# Fitting a minibinder to a HigA2-like helical surface

The surface this binder covers is mostly helical: a patch of leucines and a phenylalanine, bordered by lysines, arginines, glutamates and serines. It belongs to a HigA2-like helix-turn-helix domain-containing protein from Gammaproteobacteria, and the 64-residue minibinder lays its first two helices against it.

Target sequence: MEDICITLVDNVWAPCSASSEEADLKRKKARLLIRVRERIVEAGRTANEAAGRLSLSDKQLQALMDGRASEFNLERLLGMASELFSL

Starting binder: SNLPFALTEEILEVILEFLDAVKQKGLESIAKEAMKEFKKLREEGREAEIIELFQNYKKKIKAQ

Structure prediction before any mutation:
């Protein structure tokens, strides 16, 4: 049976599933992925053009379009951001 | 690059703060400039300098 825990996040109490550090990292990864997706749209690129430029698999492309960061490690996300925002 | 996990997480944090700030102020050209330097530092293996890069740009943005 999993215990429910509560932790302080940005001065707001919130439940945690594993650790507050892990949950915080997941939120930050998701925020960056959303910014990447927004940048693709702002630059007028299609999802398929972005997948080609970033060498995304079909699974990764779907995760990008859905805003799911779990398919990307941190170094991968940082690389994707550096490519798109530097254009 | 084989960055330690803690350093990589710190880089993620400063980039998010930076991108939020430039979006709020509409400073896209400054964002592009900073991200080009970020890409260069990553390519040159100078990852330890990335935190300072974004801290310096954060100061530049506040002076706007």
């Amino acid at each position: 049976m999993e215990d429910i825990c509560i932790t302080l996040v940005d001065n707001v109490w919130a439940p945690c599933s594993a650790s507050s550090e892990e949950a915080d990292l997941k939120r930050k990864k998701a925020r960056l992925l959303i910014r990447v997706r927004e940048r693709i749209v702002e630059a007028g690129r299609t999802a398929n053009e972005a997948a080609g430029r970033l060498s995304l698999s079909d699974k990764q492309l779907q995760a990008l379009m859905d805003g799911r960061a779990s398919e990307f490690n941190l170094e991968r996300l940082l690389g994707m951001a550096s490519e798109l925002f530097s254009l | 690059s084989n960055l330690p996990f803690a350093l990589t997480e710190e880089i993620l944090e400063v980039i998010l703060e930076f991108l939020d700030a430039v979006k709020q102020k509409g400073l896209e050209s400054i964002a592009k400039e900073a991200m080009k330097e970020f890409k260069k530092l990553r390519e040159e293996g100078r990852e330890a300098e990335i935190i300072e890069l974004f801290q310096n740009y954060k100061k530049k943005i506040k002076a706007q």

Nothing here was measured; structures and binding outcomes alike are computed. Each step alters the best design so far, called the reference, and is compared with it.

## The first helix and amino terminus

Does changing glutamate 13 to aspartate weaken the binder? No, predicted binding is stronger. Both acids form a salt bridge with target Lys28, but Asp13 also packs against it, so the shorter side chain may hold that pair more snugly. Asp13 enters the reference.

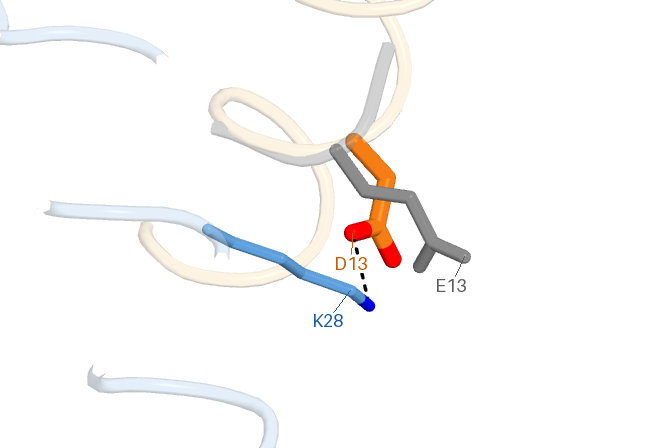
Glutamate 13 to aspartate beside target Lys28, with the old side chain gray, the new one orange and the target blue. Here and below, any dashes link polar atoms that lie close in one sampled model; a bond that most other predictions lack is treated as absent in the text.

Could asparagine 2 to histidine boost affinity? No, predicted binding stays level. Neither side chain makes steady contact with the target from this loop, and Asn2 stays.

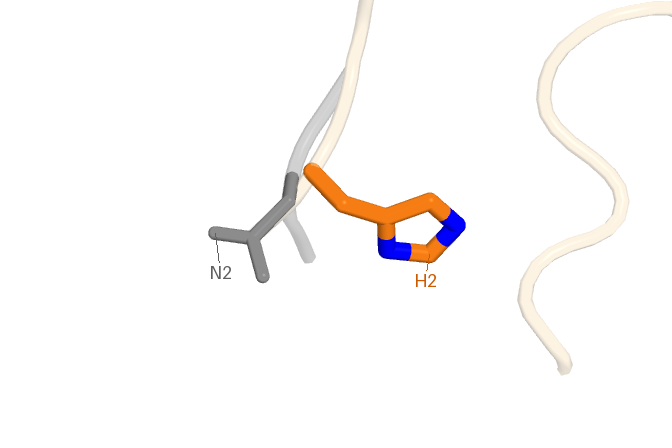
Asparagine 2 to histidine, with no target residue near enough to draw.

## The target's tail and central leucines

Is lysine 32 to arginine an upgrade? No, it is predicted to be more of a sidegrade. Lys32, on the binder's second helix, rests against target Leu87 near the like-charged target Arg39. Arginine adds packing with target Ser86 and a hydrogen bond to the Leu87 backbone, without evident benefit. Lys32 stays.

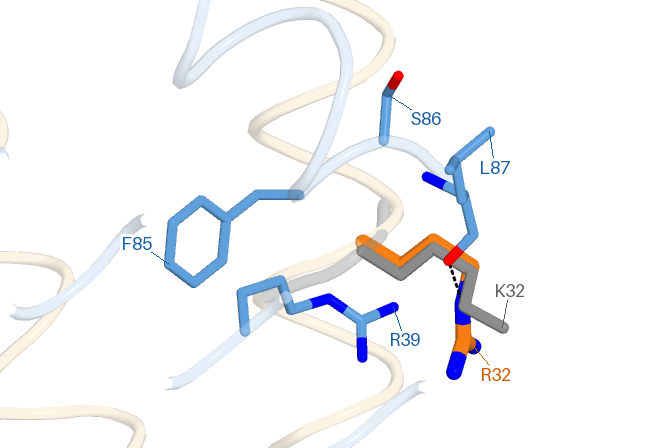
Lysine 32 to arginine near target Arg39, Ser86 and Leu87.

Were the binder to carry serine 1 to glutamate, glutamate 9 to phenylalanine and leucine 12 to isoleucine, how would it fare? It is predicted to fare far worse than the reference. Position 1 loses its hydrogen bond to target Glu75. Phe9 spreads beyond target Leu25 onto Glu21, Asp24 and Lys28, while Ile12 keeps target Lys28, Leu32 and Leu74 and adds Lys29. More contact need not mean better fit, though no single change can be blamed.

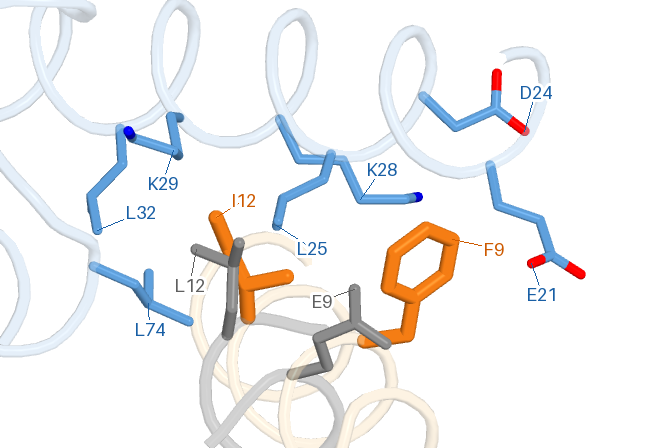
Leucine 12 to isoleucine and glutamate 9 to phenylalanine among target Asp24, Leu25, Lys28, Leu32 and Leu74.

Do serine 1 to glycine, leucine 12 to lysine and glutamate 28 to methionine weaken the binder? Yes, predicted binding is far weaker, and the binder cannot be placed reliably. In the reference, Ser1 hydrogen-bonds to target Glu75, Leu12 meets target Leu32 and Leu74, and Glu28 pairs with target Arg39. Burying a charge among leucines is a plausible cause, but it is not tested alone.

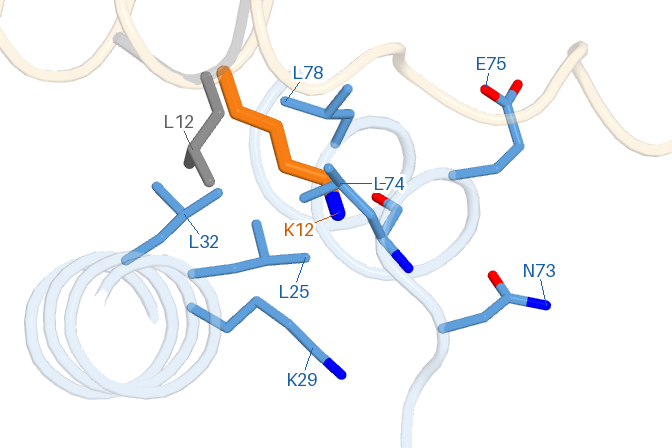
Leucine 12 to lysine, overlaid on the reference pose, near target Leu25, Leu32, Leu74 and Leu78.

## The positively charged border

Could leucine 16 to valine boost affinity? No, predicted binding falls sharply. Leu16 lies against target Lys28, Arg31 and Leu32, whereas valine reaches only the latter two. Binder Leu19 also loses a backbone hydrogen bond to target Arg35. Valine is shorter and less suited to helices, which may matter in this particular reference, though the contacts hardly explain so large a drop.

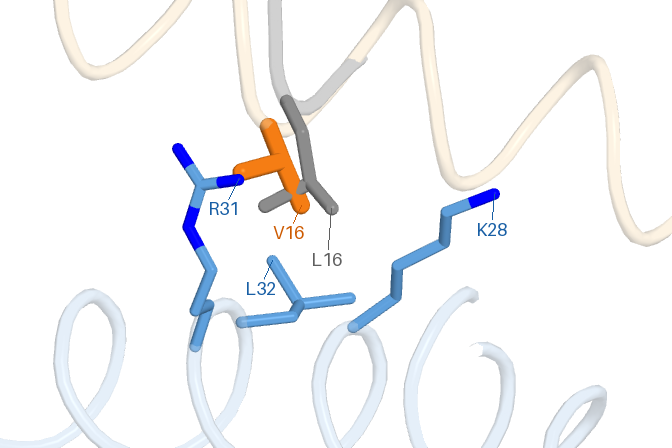
Leucine 16 to valine beside target Lys28, Arg31 and Leu32.

Is lysine 32 to glutamate an upgrade? No, it is a predicted downgrade. Reversing the charge creates a salt bridge with target Arg39 but gives up contact with target Leu87. Packing against the target's tail seems to matter more here than pairing charges.

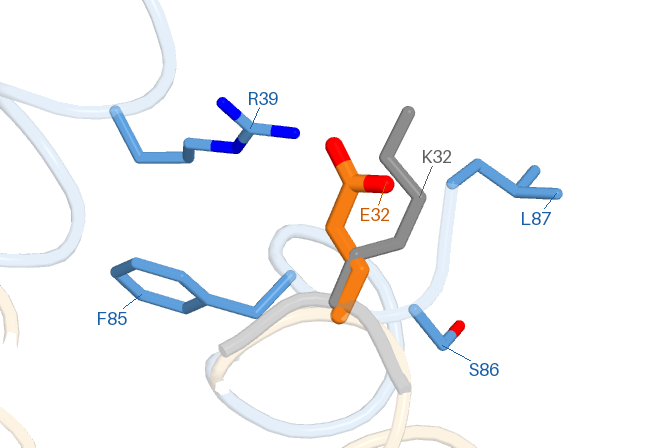
Lysine 32 to glutamate near target Arg39 and Leu87.

How would the binder fare with aspartate 20 to glutamate, lysine 32 to arginine and arginine 42 to alanine? It is predicted to do worse than the reference. Position 20 loses salt bridges to target Arg31 and Arg35, and position 42 loses one to target Glu75. Binder Phe5, Thr8 and Glu9 also lose packing. Arg32 contacts the tail as it does alone, where it is neutral, so suspicion falls on the other two changes.

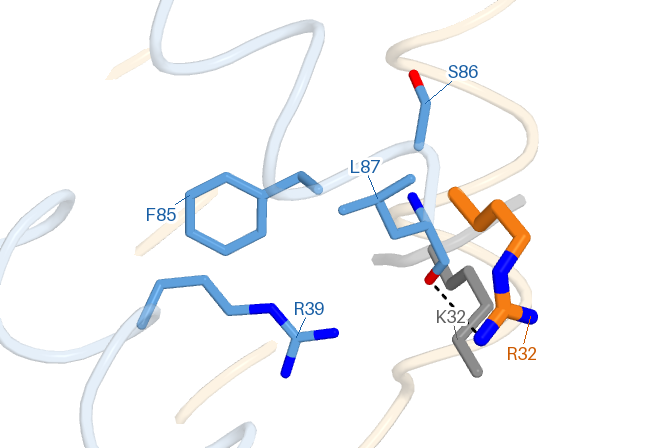
Lysine 32 to arginine beside target Arg39, Phe85, Ser86 and Leu87.

## Around target Leu74 and Leu78

Does leucine 12 to valine weaken the binder? No, predicted binding is about unchanged. Valine keeps target Leu32 and Leu74 and trades Lys28 for Leu78, apparently preserving enough hydrophobic contact. Leu12 stays.

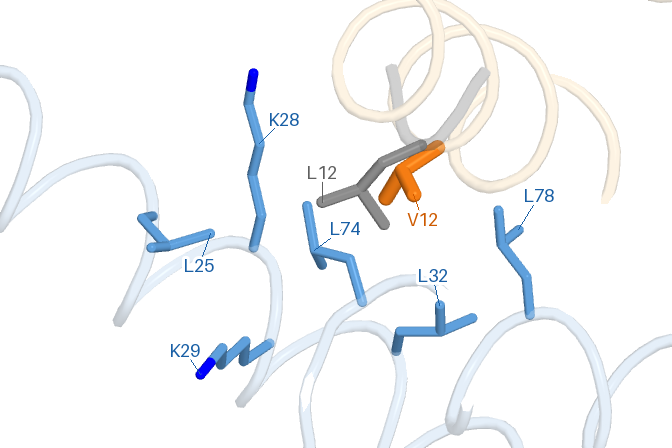
Leucine 12 to valine among target Lys28, Leu32, Leu74 and Leu78.

Could threonine 8 to leucine boost affinity? Yes, predicted binding improves. Threonine touches target Leu74, while leucine spans both Leu74 and Leu78. A larger, fully nonpolar side chain probably shields this greasy patch better, and it also favors a helix. Leu8 is carried forward.

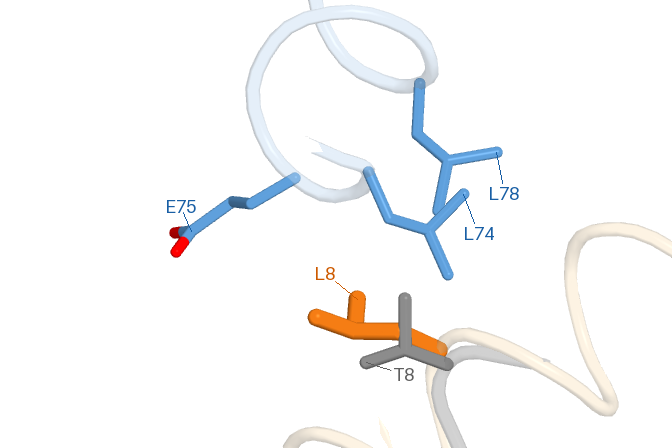
Threonine 8 to leucine beside target Leu74, Glu75 and Leu78.

Is combining aspartate 20 to glutamate, lysine 32 to arginine and glutamate 47 to tyrosine an upgrade? No, it is a predicted sidegrade. Glu20 keeps the bridge to target Arg31 but loses Arg35, Arg32 adds target Ser86, and Tyr47 reaches from the binder's third helix to form a new hydrogen bond with target Glu75. Gains and losses may cancel, and the reference stands.

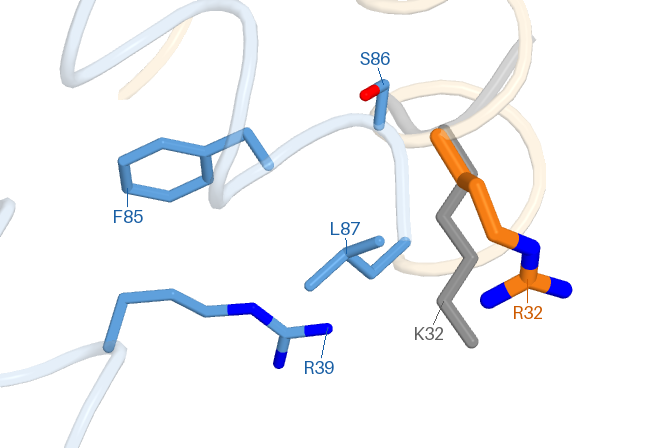
Lysine 32 to arginine with target Arg39, Ser86 and Leu87.

Were the binder to carry isoleucine 15 to methionine, aspartate 20 to glutamate and phenylalanine 38 to tyrosine, how would it fare? It is predicted to beat the reference. Ile15 only grazes target Leu32 and Leu78, whereas the longer, flexible methionine settles against both. Position 20 loses its salt bridges, and Tyr38 meets target Ser82 as phenylalanine does. Better filling by Met15 is a reasonable guess, but credit belongs to the set, and all three changes are kept.

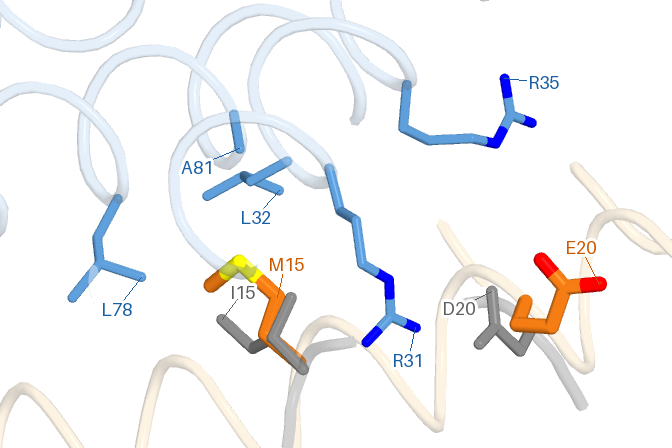
Isoleucine 15 to methionine and aspartate 20 to glutamate near target Arg31, Leu32, Arg35 and Leu78.

## The rim and center of the patch

Does lysine 32 to arginine weaken this reference? No, predicted binding is much the same. Both residues lie against target Ser86 and Leu87. Arginine adds a hydrogen bond to the Leu87 backbone but approaches the positive target Arg39, perhaps offsetting it. Lys32 stays.

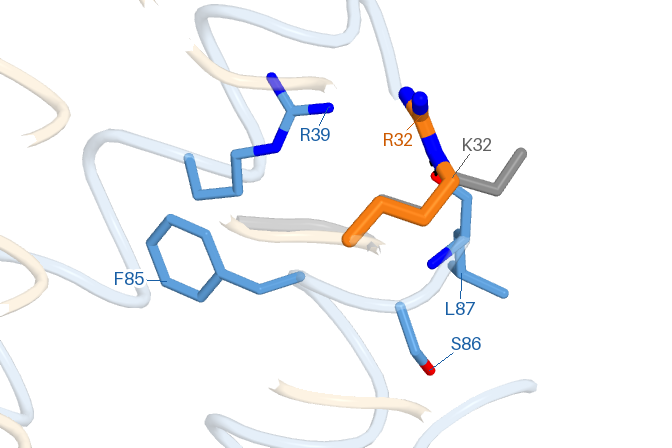
Lysine 32 to arginine alongside target Arg39, Ser86 and Leu87.

Could phenylalanine 5 to tyrosine, aspartate 13 to leucine and leucine 16 to methionine boost affinity? No, predicted binding drops. Tyr5 retains target Leu25 and Leu74, but Leu13 cannot form the salt bridge to target Lys28, and Met16 no longer touches that lysine. A looser hold on it may be responsible, though the changes are not separated.

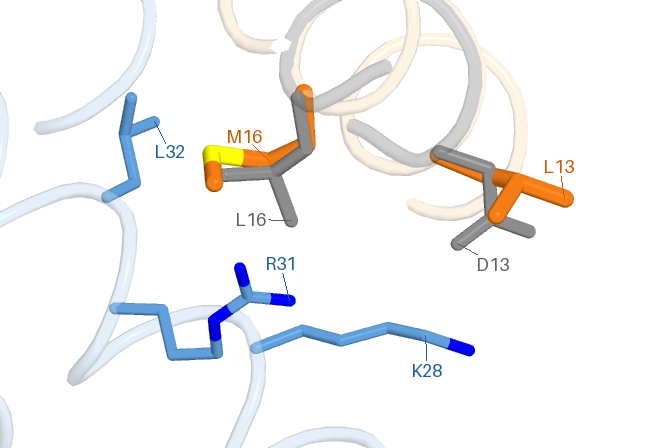
Leucine 16 to methionine and aspartate 13 to leucine beside target Lys28, Arg31 and Leu32.

Is combining leucine 16 to valine, valine 22 to alanine and glutamate 28 to aspartate an upgrade? No, it is a predicted sidegrade, and is not kept. Val16 again misses target Lys28, position 22 has no steady contact either way, and Asp28 loses a bridge to target Arg35, which binder Glu20 now touches. Valine's earlier penalty thus seems to depend on the surrounding sequence; the contacts do not show why.

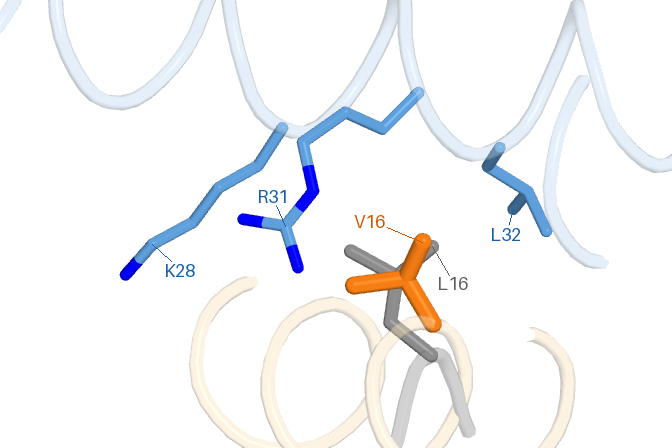
Leucine 16 to valine near target Lys28, Arg31 and Leu32.

How would the binder fare with lysine 32 to tyrosine? It is expected to be on par with the reference. Tyrosine preserves the packing against target Ser86 and Leu87, suggesting that positive charge is dispensable here. Lys32 remains.

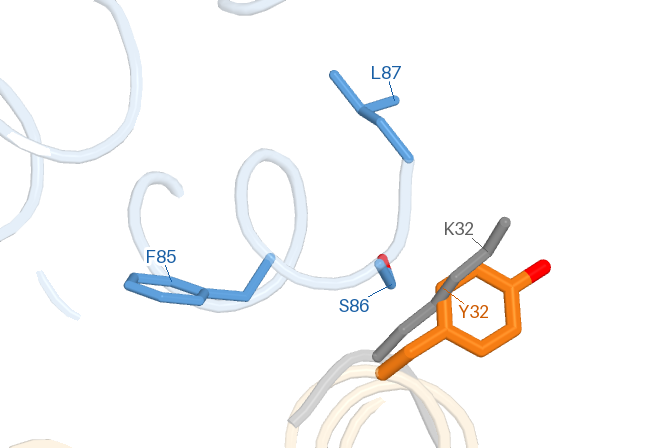
Lysine 32 to tyrosine beside target Phe85, Ser86 and Leu87.

Does leucine 12 to tryptophan weaken the binder? Yes, predicted binding is far weaker. Tryptophan keeps all of leucine's partners and adds target Lys29, but binder Met15 loses target Leu32, and binder Asp13 stops packing against target Lys28. The bulky ring probably pries its neighbors from the surface.

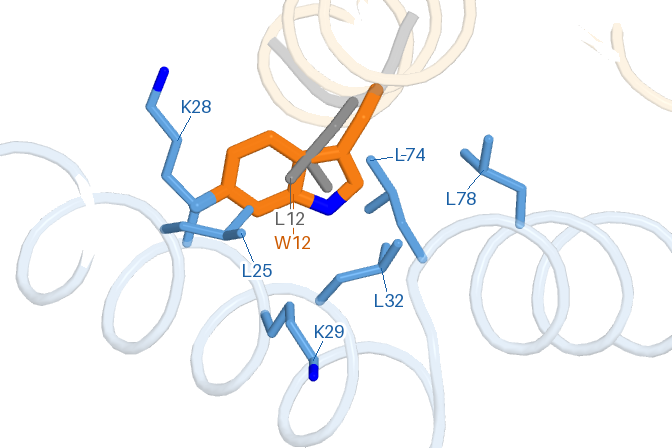
Leucine 12 to tryptophan among target Lys28, Lys29, Leu32, Leu74 and Leu78.

## The whole interface

The best design carries threonine 8 to leucine, glutamate 13 to aspartate, isoleucine 15 to methionine, aspartate 20 to glutamate and phenylalanine 38 to tyrosine. It is predicted to bind far better than the starting binder, with a confidently modelled interface.

Best design: SNLPFALLEEILDVMLEFLEAVKQKGLESIAKEAMKEYKKLREEGREAEIIELFQNYKKKIKAQ

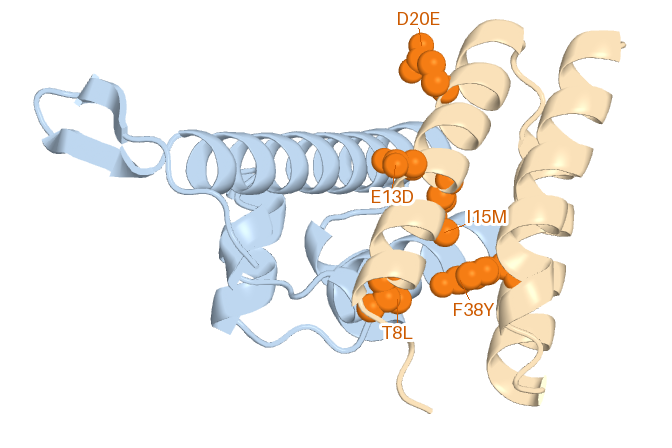
The whole complex, with the target pale blue, the binder pale orange and side chains that differ from the start as orange spheres.

The predictions favor a nonpolar face on the binder's first helix, where Phe5, Leu8, Ile11, Leu12, Met15, Leu16 and Leu19 cover target Leu25, Leu32, Leu74, Leu78 and Phe85. Position 8 prefers leucine to threonine, position 12 suits a moderate aliphatic side chain such as leucine or valine, and leucine is the safest choice at 16.

Around that face, they favor a short acid at binder position 13 for target Lys28, and a side chain at 32 that reaches target Leu87, whether lysine, arginine or tyrosine. Binder Met35, Tyr38 and Lys39 cover target Ser82, while binder Arg42 pairs with target Glu75. The salt bridges at binder position 20 appear expendable in the right company.

The predictions argue against tryptophan at 12, probably a charge there too, and glutamate at 32. An added contact is a poor bargain when it disturbs packing already in place.